# A nanobody meets a DUF3795 protein

Our starting design is a 126-residue nanobody that rests against a DUF3795 domain-containing protein from Desulfosporosinus, mainly through its third binding loop, CDR3.

Target: MEEIAFCGNNCTMCPRYTATVSGDILRLKAVAELWYRLGYRDTIVSTDKIMCYGCPSSSFCRYEIQQCASEKRVNNCGSCKEYPCYLMIKCFEQTQKYAESLKWKCTEKEYRCLEIAFFSKKENLDSANN

Starting nanobody: QVQLVESGGGLVQAGGSLRLSCAASGRTFSIYRMGWFRQAPGKEREIVGAINWIRGYTYYADSVRGRVTISRDYAQNTVYLQMNSLKPEDTAVYYCAASEGPLSDEGDSGNFYDYWGQGTQVTVSS

Predicted complex (target, then binder):
Amino acid sequence: MEEIAFCGNNCTMCPRYTATVSGDILRLKAVAELWYRLGYRDTIVSTDKIMCYGCPSSSFCRYEIQQCASEKRVNNCGSCKEYPCYLMIKCFEQTQKYAESLKWKCTEKEYRCLEIAFFSKKENLDSANN
Amino acid sequence: QVQLVESGGGLVQAGGSLRLSCAASGRTFSIYRMGWFRQAPGKEREIVGAINWIRGYTYYADSVRGRVTISRDYAQNTVYLQMNSLKPEDTAVYYCAASEGPLSDEGDSGNFYDYWGQGTQVTVSS
């Protein structure tokens, strides 16, 4: 089943989520190294800091979108009556900025996974609003 | 443009407390999130914690959780870092940083902050 996070991320293609549910510690270590290479972390973090079980059961999203969606009791931001709100518009803009910067820091295969997982938020949320 | 100026650094004995301030000026309406970072000599810069500028939600790194509090005075465009039970390991230059947009759910790094102060030295003697 495809898991679309509150912000529109696709958990089924997310390296953190998929490595976590696989139970494979080597995949988690590889994701920690990738996140450092991409600049998402300032160090190569331990595997417990890279694990992610998705929005319903995860505390990884401490940057507010999860909290806002939970307070409004929506399944994701695409089903919010304010969608697309100012915060989501800014989130889409910042996502594109980082997607452009990451192109040269990873392989084509890695980028394709990131694109599906993280850089398709608007498309995923627009589909949910259908 | 946003300018950030830290203050409140200095020398303090282990077990003591210190309060850092970061005053923001310029186009402060564009600030979404403020963060505190620190860098000890010969070490990589690390996050101490952050606060959502509008909603007030906070985050603290494990290394300081329970010993620090981040708060803000929205009217004065100032964020504070209250540090208690200070240890010699807390000796570092402390930086204030600000970002204009929501950090992505993957952004837990200084790379996602757009503006930085010049830093204030904190020295914790044993």

Every structure and binding outcome here is computed, not measured. Numbering is sequential along each chain rather than by an antibody scheme.

CDR3 lies along target residues G39 to D42 and reaches the helix bearing K90, Q94 and Y98. CDR1 and CDR2 meet around target E64. Each candidate mutates the reference, meaning the best nanobody so far, and is compared with it.

## N52Y + R55K

In CDR2, N52 hydrogen-bonds to target E64, and R55 forms a salt bridge with target E71. True or false: these mutations weaken binding?

Prediction: False; binding is about equal, so the reference stays. Y52 lies against target R62 and E64, and K55 against E64. New packing may offset the lost polar bonds.

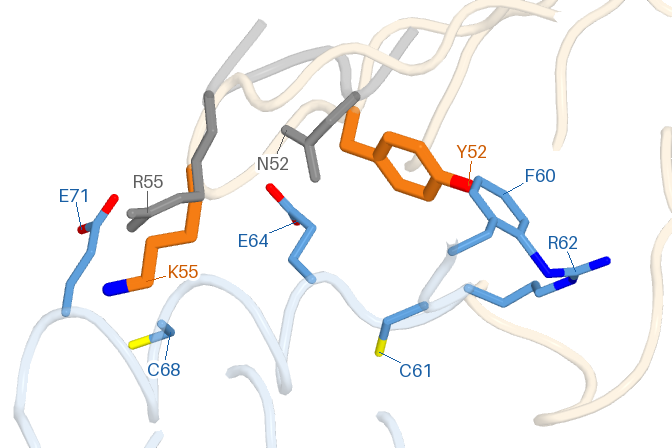
N52Y + R55K near target R62, E64 and E71, with old side chains gray, new ones orange and target residues blue. Each close-up shows one of several predicted models, with close polar atoms joined by dashes; the discussion ignores those that don't recur across predictions.

## G101M + L103Y

In CDR3, G101 grazes target Q94, while L103 rests on target Y63. Is this candidate an improvement?

Prediction: No, it is on par. M101 meets Q94, and Y103 adds target C7, I65, C91 and K121. Losses elsewhere, including binder D114's salt bridge to target K97, may cancel the gain.

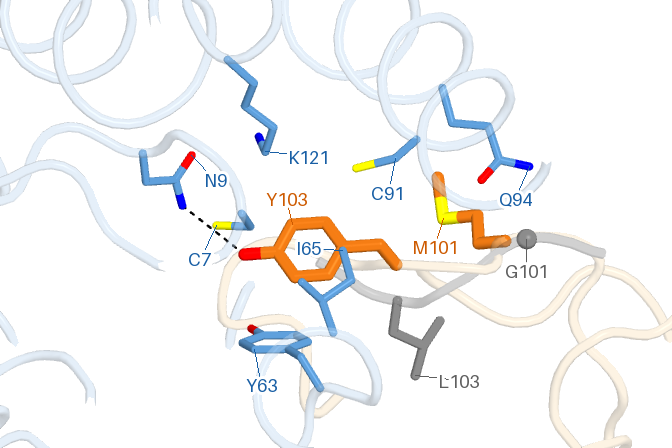
G101M + L103Y beside target Y63, C91 and Q94.

## D105G + F112L

CDR3's D105 hydrogen-bonds to target N9, and its F112 lies against target Y40 and Y98. Would these mutations raise or lower binding?

Prediction: Most likely neither. G105 loses the bond and L112 keeps only Y98, but fresh packing, such as binder I54 on target Y86, may compensate.

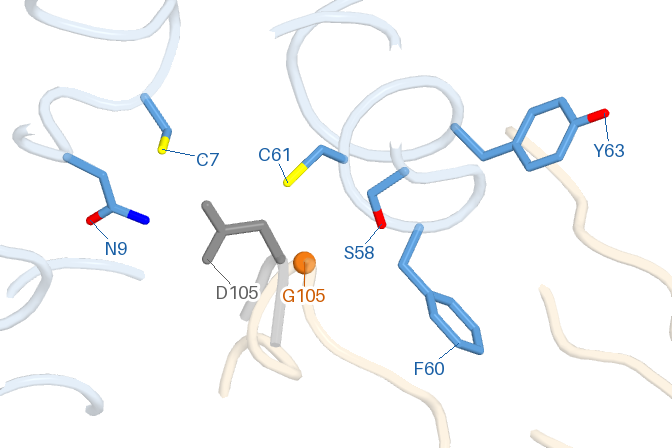
D105G near target N9, F60 and C61.

## G110Y + F112M

In CDR3, G110's backbone bonds to target D42, and F112 contacts target Y40 and Y98. Would the mutated complex be more or less stable?

Prediction: About equally stable. Y110 keeps the backbone bond and M112 keeps both aromatic partners, suggesting that a flexible hydrophobic chain can stand in for the ring.

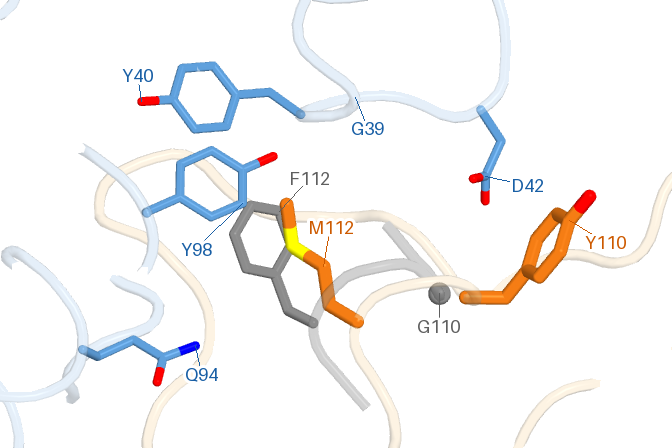
G110Y + F112M beside target Y40, D42 and Y98.

## E100I + L103T + N111K

Along CDR3, E100 brushes target K90, L103 contacts target Y63, and N111 bonds to the backbone of target G39. Is this candidate stickier?

Prediction: No, likely less sticky. No reliable placement emerges for it, so contacts cannot tell us why.

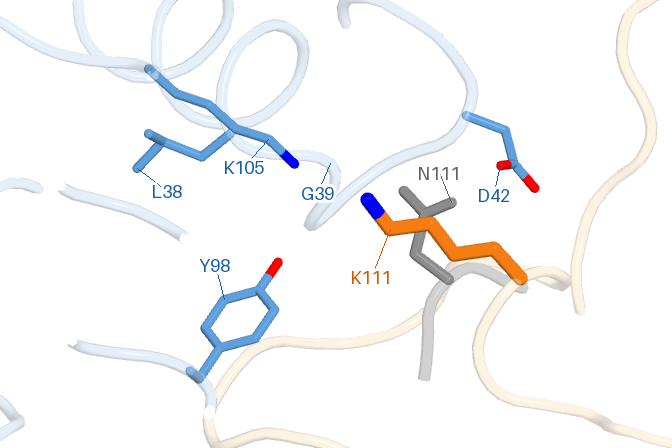
N111K near target G39 and Y98.

## N52V + G107E

CDR2's N52 bonds to target E64, while CDR3's G107 scarcely reaches target Y40. True or false: the mutant binds less well than the reference?

Prediction: False; it binds better and becomes the reference. V52 rests against E64, E107 only skims target Y40, R41 and Q94, and binder Y57 loses its bond to target E71. These contacts do not explain the gain, and neither mutation can claim it alone.

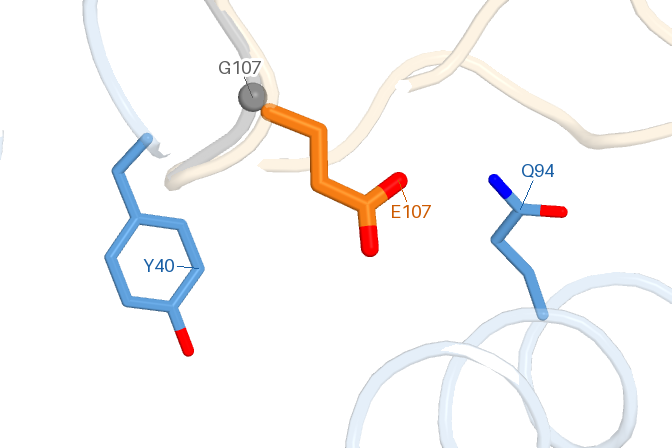
G107E near target Y40 and Q94.

## E100Q + D105Y + S109R

In CDR3, E100's backbone bonds to target K90, D105 to target N9 and Y63, and S109 to target G39 and D42. Do these mutations improve on the reference?

Prediction: No, they are a large step backward, and the pose is uncertain. Bulky replacements may disrupt the bonds that short side chains make here.

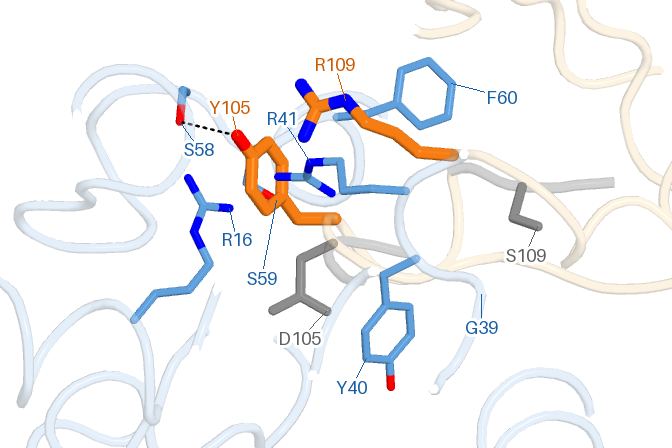
D105Y + S109R near target R16, G39 and R41.

## Y32L + T58A + N111L

CDR1's Y32 bonds to target E64 and contacts Y86 and L87. CDR2's T58 has no consistent partner, and CDR3's N111 bonds to target G39. Should we expect binding to rise or fall?

Prediction: Most likely it rises greatly, and all three mutations carry forward. L32 meets target K90, L111 lies against target G39 and Y98, and binder R33 gains a hydrogen bond to target Q94. Leucine plausibly suits both lysine's hydrocarbon stem and tyrosine's ring, though we cannot divide the credit.

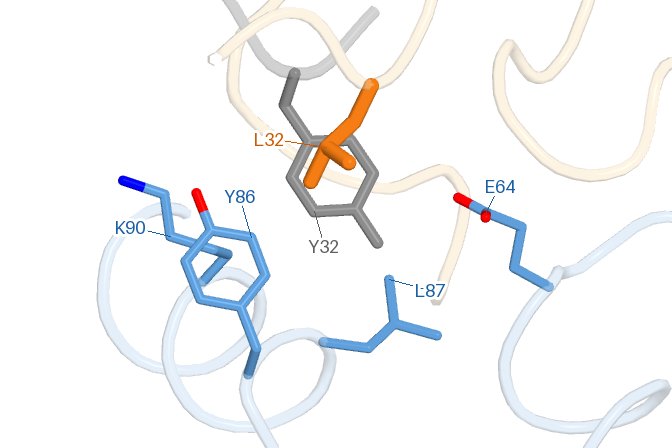
Y32L among target E64, Y86, L87 and K90.

## V52N + S104G + D108G

CDR2's V52 touches target E64. In CDR3, S104 nestles against target I65 and C91, and D108 pairs with target R62. Does the complex gain or lose stability?

Prediction: It becomes far less stable. N52 regains its hydrogen bond, but the glycines make little or no contact. Lost interactions and a floppier loop may both contribute.

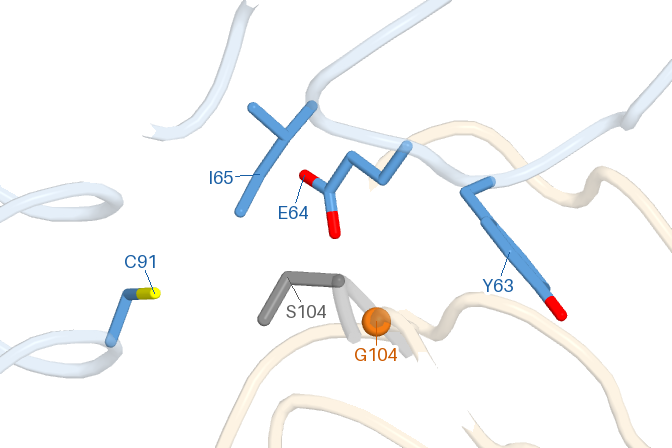
S104G near target Y63, I65 and C91.

## P102F + D105G

CDR3's P102 sits against target L87, K90 and C91, its backbone bonded to Q94. Binder D105 engages target N9 and K121. Will these mutations make the nanobody stickier?

Prediction: No, likely much less sticky, with no dependable pose. Because an earlier candidate tolerates D105G, suspicion falls on replacing the compact proline, although the backgrounds differ.

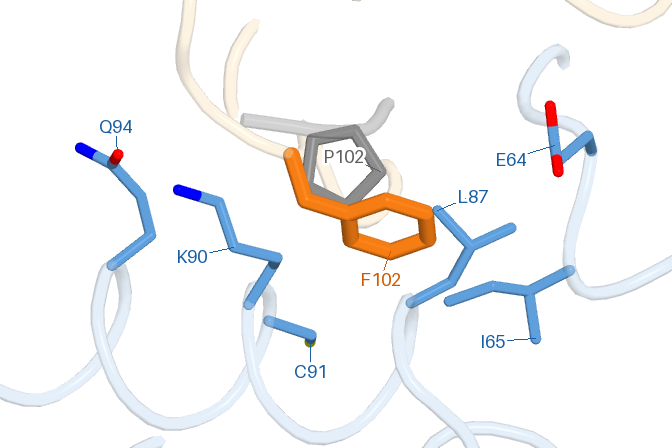
P102F beside target L87, K90, C91 and Q94.

## Y57F + E100Q + S104F

CDR2's Y57 leans on target R62. In CDR3, E100 grazes target K90, and S104 contacts target I65 and C91. True or false: this candidate falls short of the reference?

Prediction: True, it binds far less well. F57 shifts to target Q67, Q100 still grazes K90, and F104 adds target C7, Y63 and K121. Yet hydrogen bonds to target Q94 and T95 vanish, perhaps because the large ring at 104 displaces its neighbors.

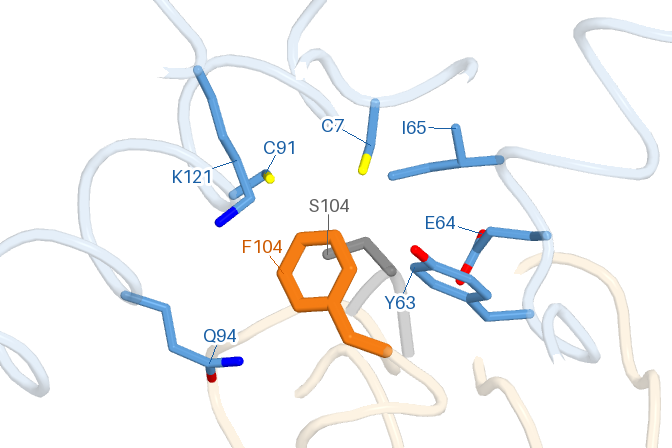
S104F among target C7, Y63, I65, C91 and K121.

## L103I + E106D

CDR3's L103 contacts target R62 and Y63, with backbone bonds to E64. Binder E106 forms salt bridges with target R16 and R41 and lies against W35, Y40 and F118. Is this pair an improvement?

Prediction: No, a step backward. I103 hardly reaches its partners, and D106 loses W35, Y40 and the R41 salt bridge. Altered branching and reach may spoil the fit even when chemistry is conserved.

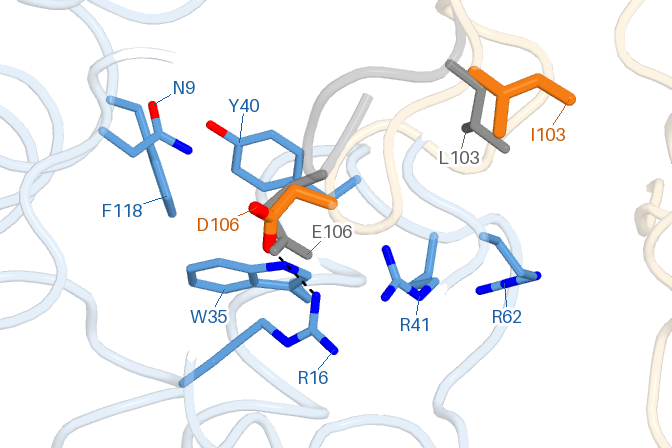
L103I + E106D near target R16, W35, R41 and R62.

## E106G + D108E

In CDR3, E106 engages target R16, W35, Y40, R41 and F118, while D108 pairs with target R62. Would these mutations raise or lower binding?

Prediction: Raise it, most likely, giving us a new reference. G106 keeps only a backbone bond to R41. E108 forms a salt bridge with R41 and a backbone bond with Y40, while framework residues I47 and Y60 gain backbone bonds to target D42 and K49. The longer acid may take over at R41 as glycine lets the loop resettle. A side chain rich in contacts can thus be dispensable.

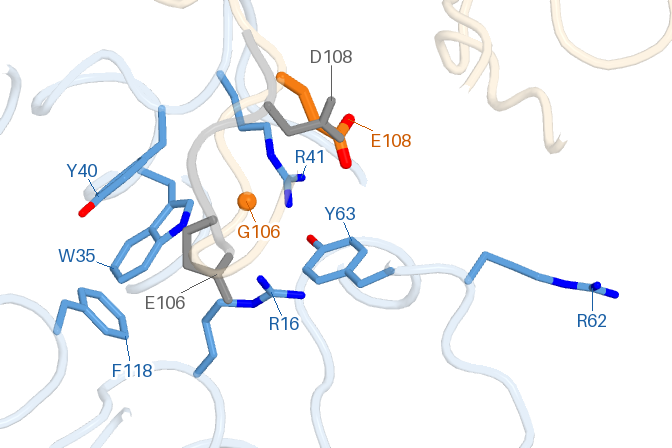
E106G + D108E near target R16, Y40, R41 and R62.

## P102G + S104G

CDR3's P102 fits against target I65, L87, K90 and C91, while S104 only brushes that area. Is the complex more or less stable with glycines here?

Prediction: Far less stable. G102 retains only faint contact, G104 has no steady partner, and the newly gained framework bonds disappear. Proline probably supplies both packing and stiffness, though S104G may share the blame.

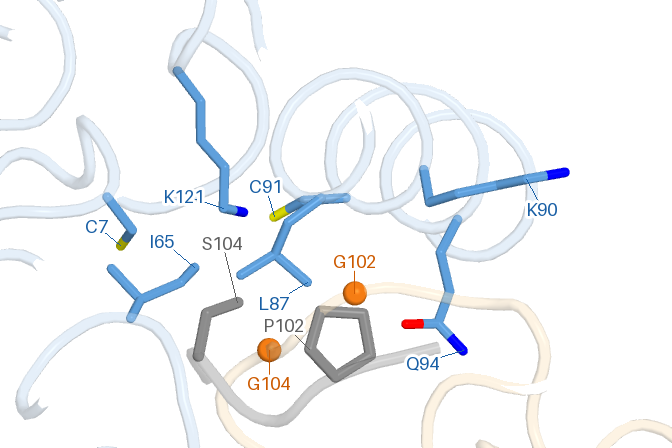
P102G + S104G near target I65, L87, K90 and C91.

## L32G + E107P

CDR1's L32 rests on target K90, and CDR3's E107 on target Y40 and Q94. Is this candidate likely to be stickier?

Prediction: No, much less sticky, and its placement is unresolved. Glycine may sacrifice packing while proline distorts the loop.

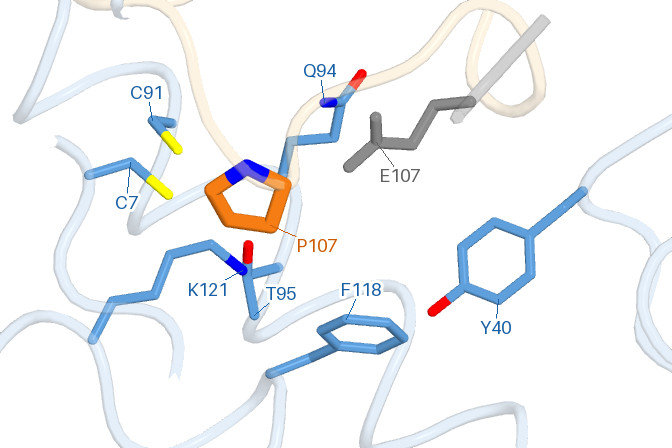
E107P overlaid on the reference pose, near target Y40 and Q94.

## S30Y + E108I

CDR1's S30 skims target Y86. CDR3's E108 pairs with target R41 and bonds to Y40's backbone. True or false: these mutations weaken binding?

Prediction: True, and greatly. Y30 still only skims Y86. I108 touches R41 but loses the salt bridge and backbone bond, and the framework bonds from I47 and Y60 go too. Removing the acid is the likelier cause.

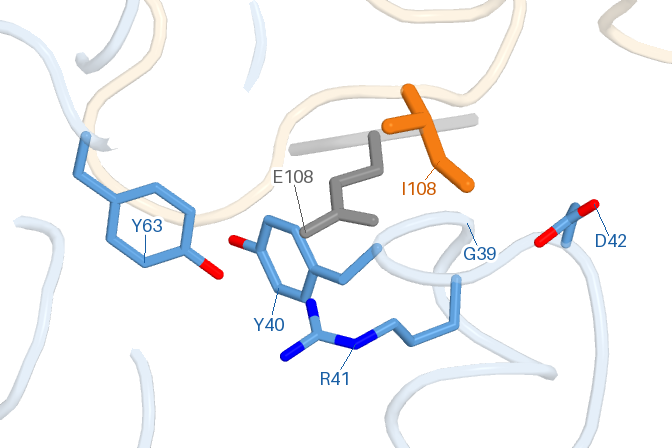
E108I beside target Y40 and R41.

## Y57P + P102G + S109Q

CDR2's Y57 contacts target R62. In CDR3, P102 sits against the target helix around K90, and S109 bonds to target G39 and Y40. Is this candidate an improvement?

Prediction: No, a large step backward, with no trustworthy pose to interpret. Adding one proline and removing another could reshape both loops.

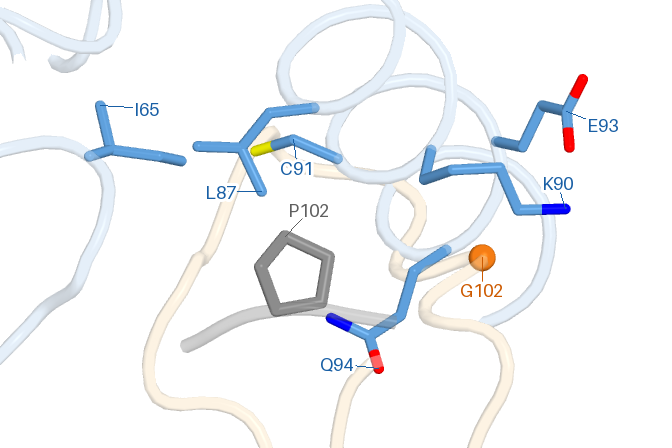
P102G overlaid on the reference pose, near target L87, K90 and C91.

## Y57T + G101L + F112L

CDR2's Y57 rests on target R62. In CDR3, G101 grazes target Q94, and F112 contacts target Y40, Q94 and Y98. Should binding rise or fall?

Prediction: Most likely it falls sharply, and the pose is too uncertain to show why. Earlier candidates tolerate F112L and a larger residue at 101, so Y57T, the combination or the changed background may be responsible.

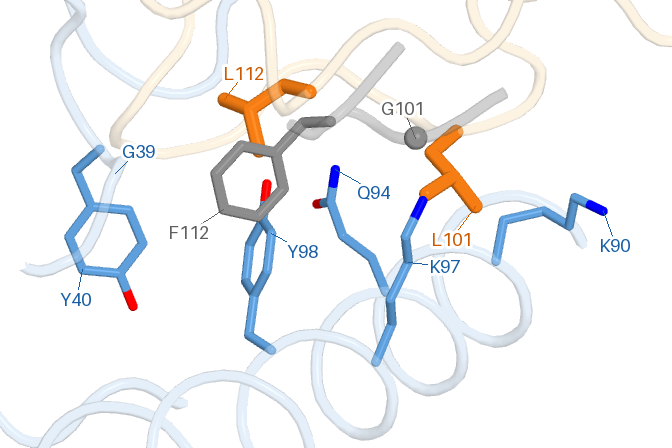
G101L + F112L near target Y40, Q94 and Y98.

## What does this target want?

The best design is the reference established by E106G + D108E. It carries Y32L + N52V + T58A + E106G + G107E + D108E + N111L and is predicted to bind far better than the start, with a confidently modelled interface.

Final nanobody: QVQLVESGGGLVQAGGSLRLSCAASGRTFSILRMGWFRQAPGKEREIVGAIVWIRGYAYYADSVRGRVTISRDYAQNTVYLQMNSLKPEDTAVYYCAASEGPLSDGEESGLFYDYWGQGTQVTVSS

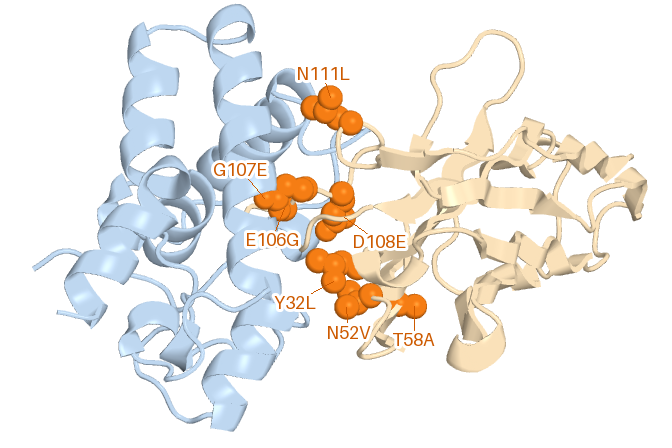
The final complex, with the target pale blue, the binder pale orange and side chains that differ from the start as orange spheres.

The predictions favor an interface carried by CDR3. Proline at binder position 102 fits against target I65, L87, K90 and C91. Glutamate at 108, introduced with glycine at 106, pairs with target R41, while serine at 109 and the neighboring backbone hydrogen-bond along target G39 to D42. Hydrophobic residues at 103, 111 and 112 cover the target's tyrosines, Y63, Y98 and Y40. Outside CDR3, the favored design puts leucine 32 against target K90, valine 52 against E64 and tyrosine 57 against R62.

The predictions argue against replacing binder P102, S104, S109 or Y57, or removing the acid at 108. Every candidate that does so fares far worse, although each also carries other mutations. Extra bulk and extra contacts are no guarantee of better predicted binding: this target seems to prefer a loop that keeps its shape, its backbone bonds and a well-placed negative charge.